# Tuning an antibody against a helix-turn-helix domain

The target, a helix-turn-helix domain protein from Acidobacteriaceae: MNLSSVGIPSNTNGQDASVNQSYSLPRDISSRFGRRLRELRQSRNLTQLAMAEQFGIDRSFISDVECGRKSISLPTLEVMALGFKLSLSDILRGI

The starting antibody Fv: VH: EVQLVESGGGLVQPGGSLRLSCAASGFTNTLGRMHWVRQAPGKGLEWVAAINHQMGMTYYADSVKGRFTISADTSKNTAYLQMNSLRAEDTAVYYCSRPVGKKKLRVWGQGTLVTVSS VL: DIQMTQSPSSLSASVGDRVTITCRASQDIYYGLAWYQQKPGKAPKLLIYSANKLESGVPSRFSGSRSGTDFTLTISSLQPEDFATYYCQQRDKSPYTFGQGTKVEIK

The predicted pose of the binder on its target:
């Protein structure tokens, strides 16, 4: 589970946000999924374009998702899970 | 052996309709987009439409939006292009194409001719 | 929409010649460029994908390269079976537009 997340100025909670103030863990879900997606793709030695062709998704969309600029729908998530041969719970692991 | 076979082309009057089929066989992968690409006689290639059935997403060139509808029947491994309000400039050979897998990235059918004339 | 400007529209060459064909994209498409060969009466055949990777079964005399938004298909030593029309296509973002084509003819 990601932890140490904080968000809006007041956000989460007066938690000890200073503990991990390096930028190693993005706080919002889109950025966290984007990082997970990039790691999954890279671990399989896929370029964004190769993934795009195999999964039927625009390369530009993959880039936007990986950078946290766009969110994904459940049907898109399912296509990604199928393409990586993962369950839906596995593709979301650690988010 | 992977194969795509287009059918449904023919001669039709302006304003008429046709439905093209692209039947796929020998594929083991259901992911990716099925594309339609056309080529008018003596002209270059023009991308027309695509479908990602798994995501429920369809995509169209501006030249055909509102007149053409792409669909798929996964139980028959077939994609369709419903063409309405046909015009003379829609005259072309229509090809379907899709990704295959590791050995060959993309395969094309041999095309089906649509002629729109009075 | 991304426009693909292909040049030249035609060229004449002899067997054994080195041939180059270029495409320019109207915006950055990264490596999202494919090259196709088409012979009269036949479907297009994929030669190069991802700008510089050879499709299975394509002879090594074909190669592709990218410099920014400029892309080049090179045939290092033209063979009789290479006389055909060549198309680039961007595959970065729908609609997946093609270049106008380059006809390679016997000199």
């Amino acid at each position: 589970m990601n932890l140490s997340s904080v968000g809006i100025p007041s956000n989460t909670n007066g938690q000890d946000a200073s503990v991990n103030q390096s930028y190693s863990l993005p706080r919002d879900i889109s950025s966290r999924f984007g990082r997970r997606l990039r790691e999954l793709r890279q671990s399989r030695n896929l370029t964004q374009l190769a993934m795009a062709e195999q999964f039927g998704i625009d390369r530009s969309f993959i880039s936007d998702v990986e950078c946290g600029r766009k969110s994904i729908s459940l049907p898109t998530l399912e296509v990604m899970a199928l393409g990586f041969k993962l369950s839906l719970s596995d593709i979301l692991r650690g988010i | 052996e992977v194969q795509l076979v287009e059918s449904g082309g023919g001669l039709v009057q302006p304003g008429g309709s046709l439905r093209l089929s692209c039947a796929a066989s020998g594929f083991t992968n259901t992911l990716g987009r099925m594309h339609w690409v056309r080529q008018a006689p003596g002209k270059g290639l023009e991308w027309v439409a695509a479908i990602n059935h798994q995501m429920g997403m369809t995509y169209y060139a501006d030249s055909v939006k509102g007149r053409f509808t792409i669909s798929a029947d996964t139980s028959k491994n077939t994609a369709y292009l419903q063409m309405n309000s046909l015009r003379a400039e829609d005259t072309a050979v229509y090809y379907c194409s899709r990704p295959v897998g590791k050995k060959k990235l993309r395969v094309w059918g041999q095309g089906t001719l649509v002629t729109v004339s009075s | 929409d991304i426009q693909m400007t292909q040049s030249p529209s035609s060229l004449s060459a002899s067997v054994g010649d080195r041939v180059t064909i270029t495409c320019r994209a109207s915006q950055d498409i990264y490596y999202g460029l494919a090259w196709y060969q088409q012979k009269p009466g036949k479907a297009p055949k994929l030669l190069i994908y991802s700008a510089n990777k050879l499709e299975s079964g394509v002879p090594s005399r074909f190669s592709g390269s990218r410099s920014g938004t400029d892309f080049t298909l090179t045939i290092s030593s033209l063979q009789p079976e290479d006389f055909a029309t060549y198309y680039c296509q961007q595959r970065d973002k729908s609609p997946y537009t093609f270049g106008q084509g380059t006809k390679v003819e016997i000199k």

The site spans helical target residues Leu49, Glu53 to Phe55, Arg59 and Ser60, the Gly56–Ile57–Asp58 loop, and a helical patch around Val79 and Leu82. Below, residues without a chain label are the target's, and antibody numbering is sequential along each chain.

All structures and binding effects here are computer predictions, not laboratory measurements. Each trial alters the template, the best design so far, which stays unchanged unless outperformed.

## What happens with leucine in place of heavy-chain Arg33 and lysine in place of light-chain Arg91?

The pair is predicted to weaken binding. In CDR-H1, arginine forms a salt bridge with Asp58, hydrogen-bonds to the Gly56 backbone and packs against Gly56 and Ile57. Leucine keeps only the Gly56 packing. The CDR-L3 lysine preserves the salt bridge to Glu53, so suspicion falls on leucine.

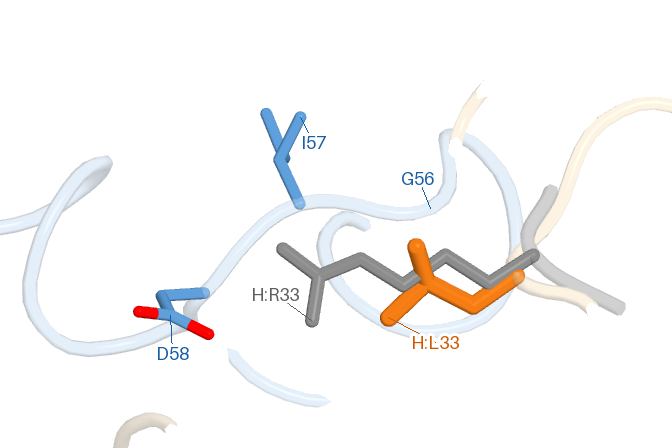
Leucine in place of heavy-chain Arg33 near Gly56, Ile57 and Asp58, with the old side chain gray, the new orange and the target blue. The close-ups each come from a single predicted structure, whose polar contacts are dashed; some don't hold up in repeat predictions, and the text doesn't count them.

## What about lysine in place of heavy-chain Leu31 and histidine in place of light-chain Tyr31?

This design underperforms in silico. Leucine packs against Leu82, whereas lysine only grazes the area, probably because its charge suits a hydrophobic patch poorly. In CDR-L1, histidine and tyrosine both merely brush Leu49.

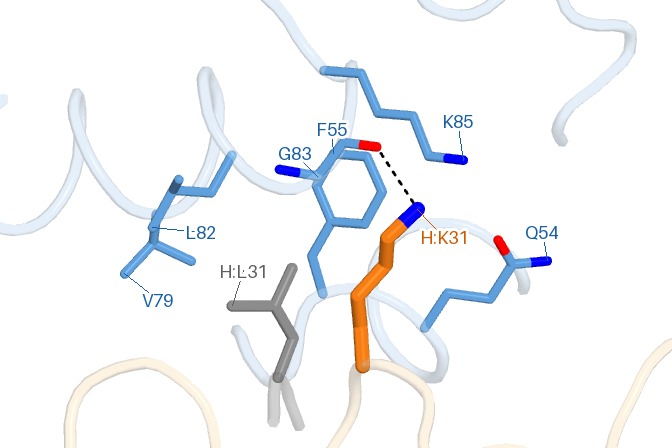
Lysine in place of heavy-chain Leu31, near Gln54, Leu82 and Gly83.

## How do glutamine in place of heavy-chain Arg33 and phenylalanine in place of heavy-chain Asn52 fare?

Predicted binding weakens sharply, and no reliable pose emerges. In the template, Asn52 of CDR-H2 hydrogen-bonds to the backbone of Phe55 and Gly56. Phenylalanine's ring cannot do that, and neutral glutamine cannot replace arginine's salt bridge. Either loss could be responsible.

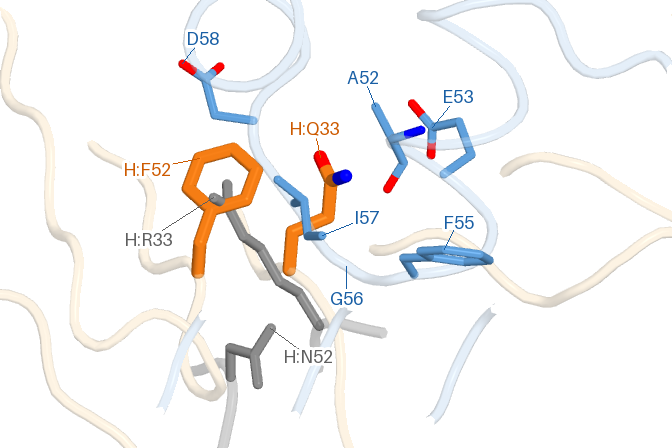
Glutamine and phenylalanine in place of heavy-chain Arg33 and Asn52, near Phe55 through Asp58.

## What does asparagine in place of heavy-chain Gly32 do?

It underperforms badly in silico, leaving the pose uncertain. This CDR-H1 glycine makes a backbone-to-backbone hydrogen bond with Gln54. In this template, an added side chain may disturb that close approach.

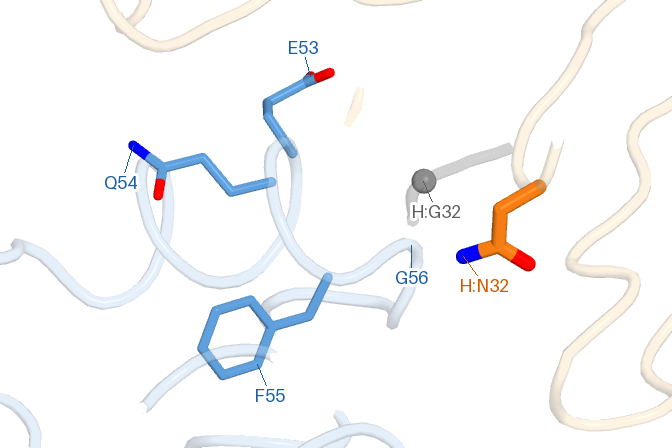
Asparagine in place of heavy-chain Gly32, overlaid on the earlier pose near Glu53 through Gly56.

## And asparagine in place of light-chain Gly32?

This mutation is predicted to weaken binding greatly, with no dependable pose. The CDR-L1 glycine only skims Leu49, so lost contacts explain little. Asparagine may be too large or polar there.

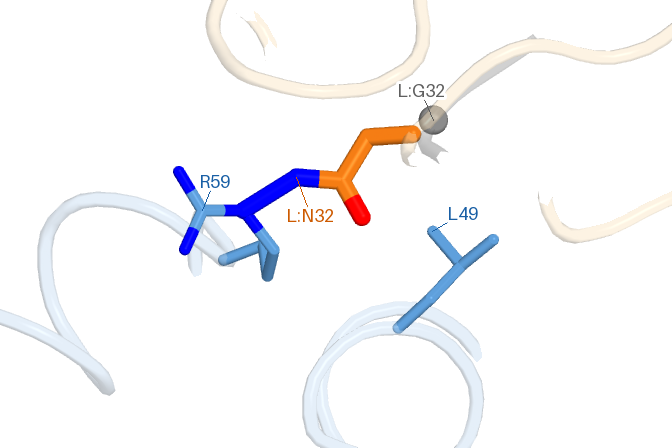
Asparagine in place of light-chain Gly32, near Leu49 and Arg59.

## What follows from tyrosine in place of heavy-chain Arg106?

Tyrosine outperforms arginine in silico and joins the template. This CDR-H3 position trades its salt bridge with Glu53 for a hydrogen bond and packing, while light-chain Ser94 gains a hydrogen bond to Asp58. With light-chain Arg91 already pairing with Glu53, a ring may be more useful than another charge.

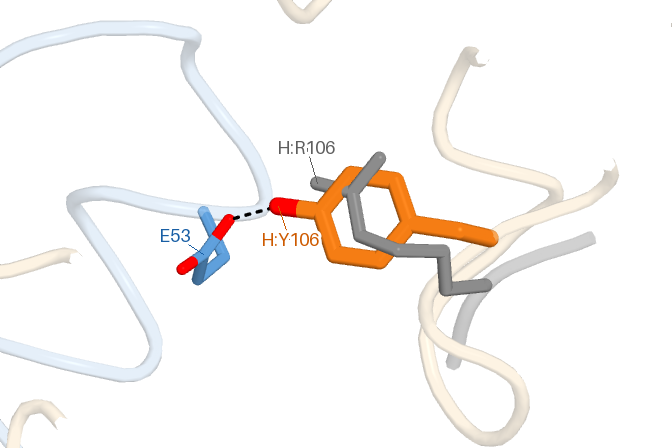
Tyrosine in place of heavy-chain Arg106, beside Glu53.

## What about alanine in place of heavy-chain Gly32 and arginine in place of heavy-chain Tyr106?

Together they are predicted to weaken binding. Alanine, like glycine in this template, barely reaches the target. Arginine restores its Glu53 salt bridge but gives up tyrosine's packing. Heavy-chain Asn29 gains a hydrogen bond to the Gln54 backbone, and light-chain Asp92 stops packing against Arg59. Undoing the previous mutation could alone explain the decline.

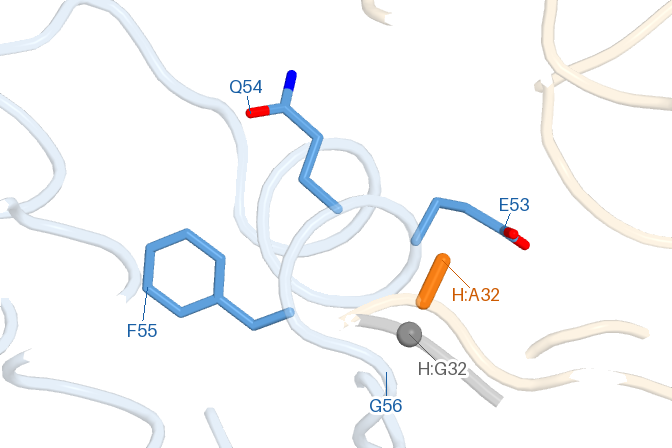
Alanine in place of heavy-chain Gly32, near Glu53 through Gly56.

## How does asparagine in place of heavy-chain Lys104 fare?

It is predicted to strengthen binding and is carried forward. The CDR-H3 lysine has no consistent target contact, whereas asparagine packs against Glu53. A shorter, neutral side chain may settle there more readily.

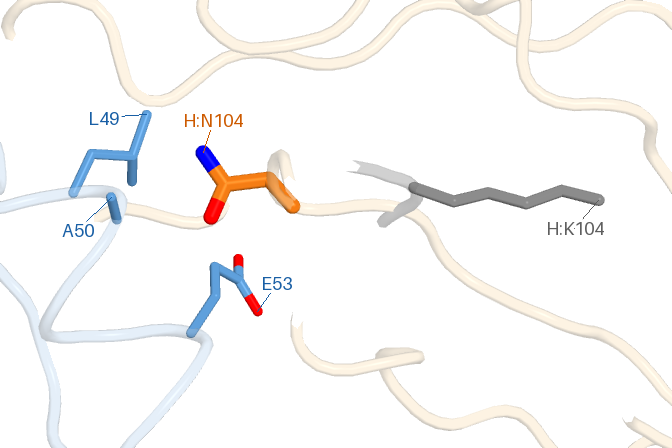
Asparagine in place of heavy-chain Lys104 near Glu53, with the old binder overlaid on the new pose.

## What comes of isoleucine in place of heavy-chain Gln54 and glutamate in place of heavy-chain Pro99?

The combination underperforms in silico. In CDR-H2, isoleucine keeps glutamine's packing against Val79 and Leu82 and adds Glu78. In CDR-H3, glutamate brings a negative charge near Glu53, possibly causing repulsion. Heavy-chain Leu31 also loses its packing against Phe55, and heavy-chain Gly32 its hydrogen bond with Gln54.

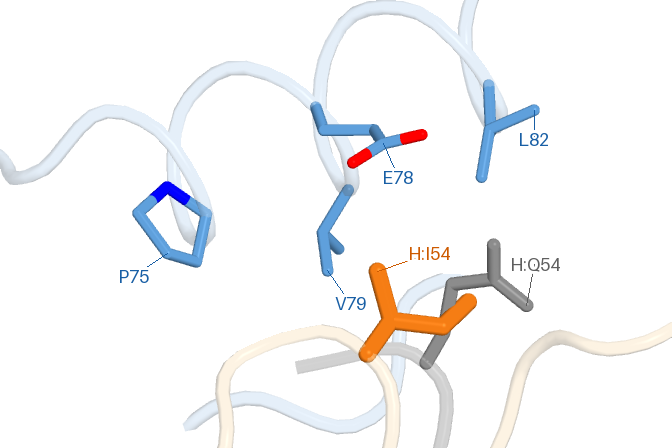
Isoleucine in place of heavy-chain Gln54, near Glu78, Val79 and Leu82.

## What does threonine in place of heavy-chain Leu31 do?

Predicted binding becomes much weaker. Leucine packs against Phe55 and Leu82. Threonine keeps Phe55 and hydrogen-bonds to the Gln54 backbone, but loses Leu82. The new bond apparently cannot compensate for leucine's hydrophobic fit.

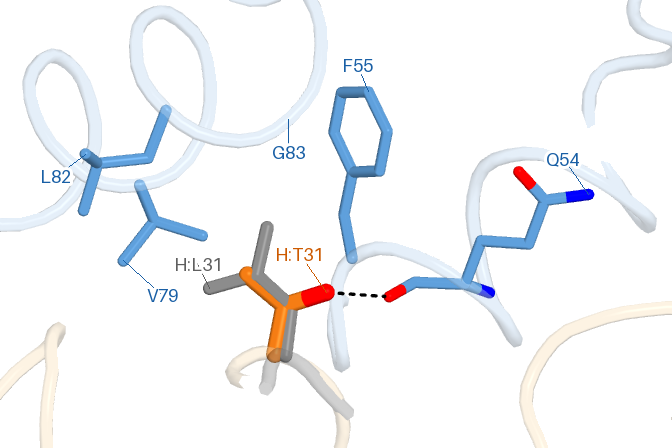
Threonine in place of heavy-chain Leu31, near Gln54, Phe55 and Leu82.

## And isoleucine in place of heavy-chain Leu31, with valine in place of light-chain Lys93?

This pair underperforms by a wide margin in silico. Isoleucine still packs against Phe55 and Leu82, and the CDR-L3 valine, like lysine, hardly meets the target. However, backbone hydrogen bonds vanish between heavy-chain Gly32 and Gln54, and between light-chain Asp92 and Ser60. Both new side chains branch near the backbone, which may distort their loops.

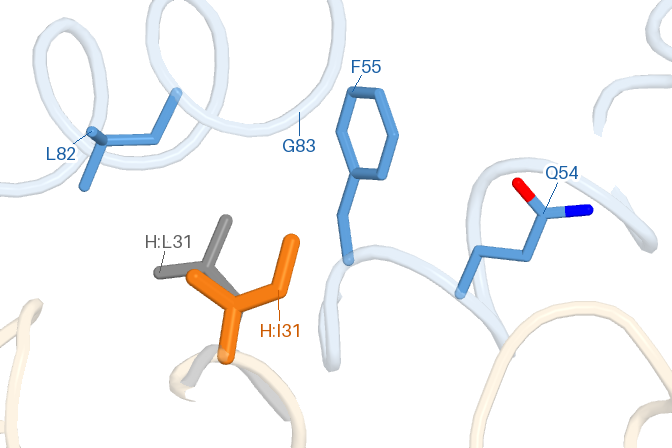
Isoleucine in place of heavy-chain Leu31 near Phe55 and Leu82, with the old binder overlaid on the new pose.

## What happens with leucine in place of heavy-chain Gly32 and glycine in place of light-chain Asp92?

They are predicted to weaken binding severely, and no trustworthy pose remains. The CDR-L3 aspartate forms a salt bridge with Arg59 and backbone hydrogen bonds with Arg59 and Ser60. Glycine removes the charge and may loosen that loop, while leucine might crowd Gln54.

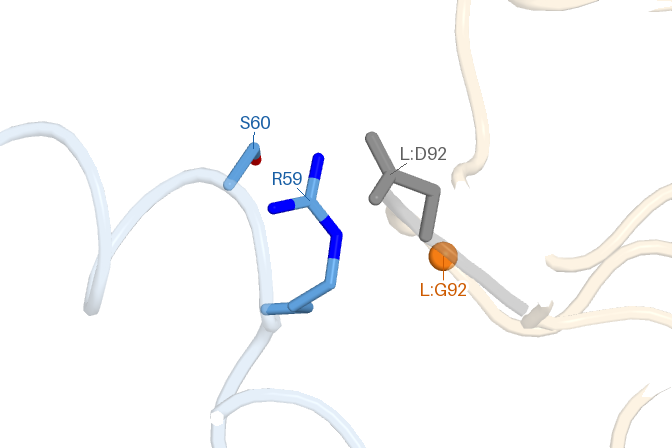
Glycine in place of light-chain Asp92, near Arg59 and Ser60.

## How do tyrosine in place of heavy-chain Pro99 and asparagine in place of light-chain Tyr31 fare?

They outperform the template in silico, and both are kept. Proline only brushes Glu53, whereas tyrosine packs against Glu53 and Gln54. The light-chain position still just grazes Leu49, so the new ring is the likelier contributor, though it is never tested alone.

Elsewhere, heavy-chain Leu31 shifts from Phe55 to Val79, and light-chain Lys93 packs against Ser60. Heavy-chain Gly32 loses its hydrogen bond, and heavy-chain Asn104 its packing.

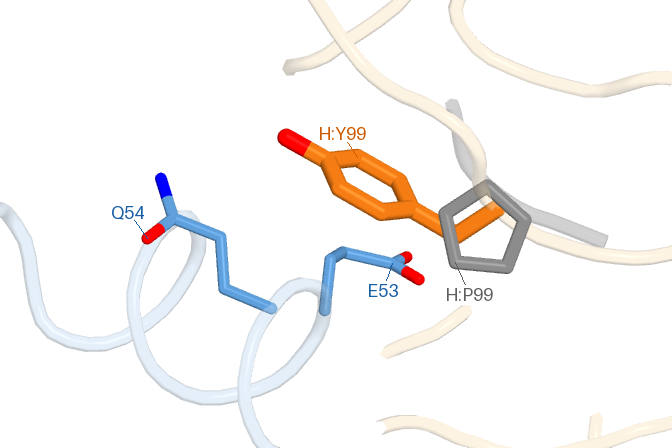
Tyrosine in place of heavy-chain Pro99, beside Glu53 and Gln54.

## What about asparagine in place of heavy-chain Gly32 and alanine in place of light-chain Gly32?

Predicted binding is essentially unchanged, so the template stands. Asparagine skims the target as glycine now does, alanine packs against Leu49, and heavy-chain Leu31 loses Val79. Why is this asparagine tolerated now? Perhaps the template no longer relies on heavy-chain Gly32's hydrogen bond, or perhaps alanine offsets a cost.

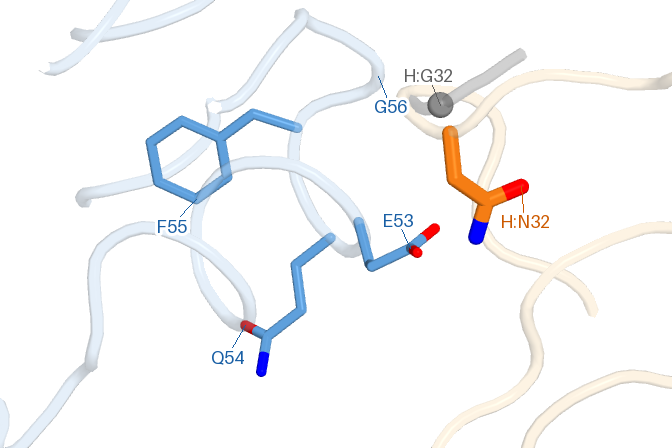
Asparagine in place of heavy-chain Gly32, near Glu53 through Gly56.

## What does aspartate in place of heavy-chain Val100 do?

It underperforms in silico. Neither side chain holds a target contact from this CDR-H3 position. Heavy-chain Gln54 loses Val79 and heavy-chain Leu31 regains Phe55, but the contacts offer no clear explanation.

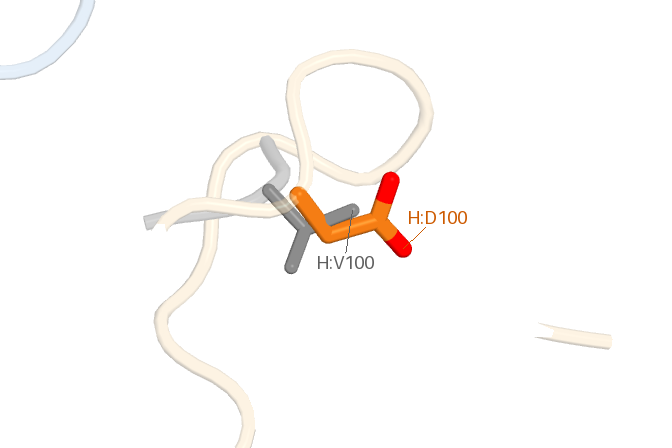
Aspartate in place of heavy-chain Val100, with no target residue close enough to draw.

## What follows from glutamine in place of heavy-chain Gly32 and leucine in place of heavy-chain Met55?

The pair is predicted to weaken binding. Glutamine packs against Gln54, but the CDR-H2 leucine retains only Val79, where methionine also reaches Ile57 and Thr76. Heavy-chain Asn52 loses its Gly56 hydrogen bond and heavy-chain Gln54 loses Val79, despite small packing gains elsewhere. Methionine's flexible length may suit this surface better.

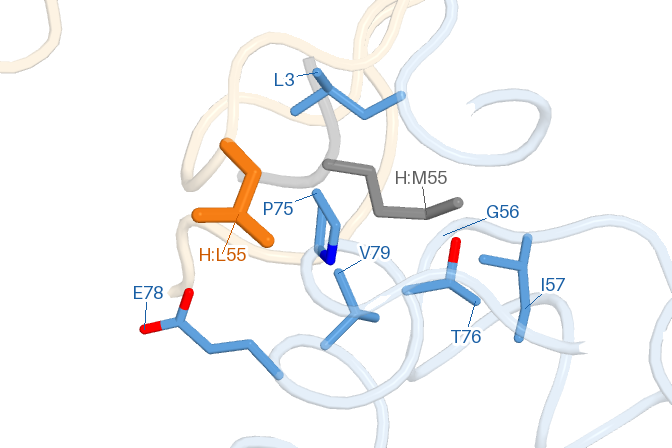
Leucine in place of heavy-chain Met55, near Ile57, Thr76 and Val79.

## And glutamine in place of heavy-chain Gly32, with tryptophan in place of heavy-chain Tyr99?

This design underperforms markedly in silico. Glutamine finds no stable contact, and tryptophan keeps Glu53 but loses Gln54. Heavy-chain Leu31 loses Val79 and Leu82, and heavy-chain Arg33 loses Ile57, suggesting that the added bulk displaces CDR-H1.

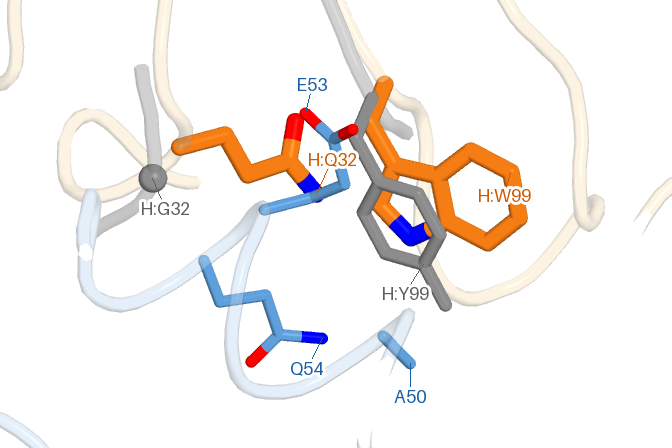
Tryptophan and glutamine in place of heavy-chain Tyr99 and Gly32 near Glu53 and Gln54, with the old binder overlaid on the new pose.

## What does this target want from a binder?

The best design carries heavy-chain Tyr99, Asn104 and Tyr106 and light-chain Asn31. It far outperforms the start in silico, with a confidently predicted interface.

Its sequence: VH: EVQLVESGGGLVQPGGSLRLSCAASGFTNTLGRMHWVRQAPGKGLEWVAAINHQMGMTYYADSVKGRFTISADTSKNTAYLQMNSLRAEDTAVYYCSRYVGKKNLYVWGQGTLVTVSS VL: DIQMTQSPSSLSASVGDRVTITCRASQDIYNGLAWYQQKPGKAPKLLIYSANKLESGVPSRFSGSRSGTDFTLTISSLQPEDFATYYCQQRDKSPYTFGQGTKVEIK

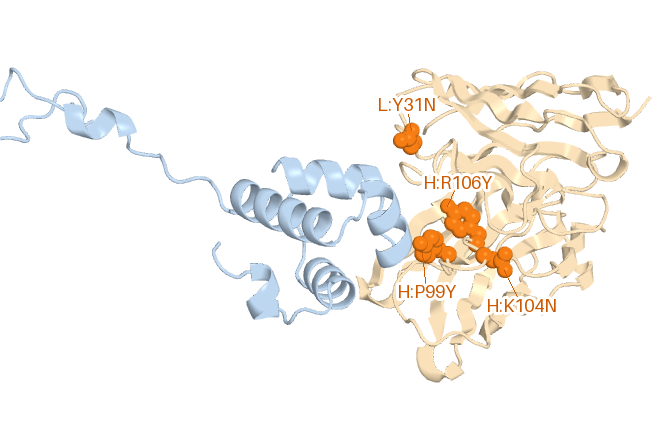
The final complex, with the target pale blue, the binder pale orange and the changed side chains as orange spheres.

The predictions favor complementary charges at the core: heavy-chain Arg33 for Asp58, light-chain Asp92 for Arg59 and light-chain Arg91 for Glu53. Hydrogen bonds secure the target's loop, from heavy-chain Asn52 to its backbone and from light-chain Ser94 and Tyr96 to Asp58. Around Glu53, they favor tyrosine at heavy-chain 99 and 106 and neutral asparagine at heavy-chain 104. The hydrophobic patch is best served by heavy-chain Leu31 and Met55.

They disfavor polar or branched-at-the-base replacements for heavy-chain Leu31, and acidic residues at heavy-chain 99 or 100, though several of these were tried only in pairs. Glycine remains the safest choice at position 32 of both chains, where tolerance for anything larger appears to depend on the side chain and its surroundings.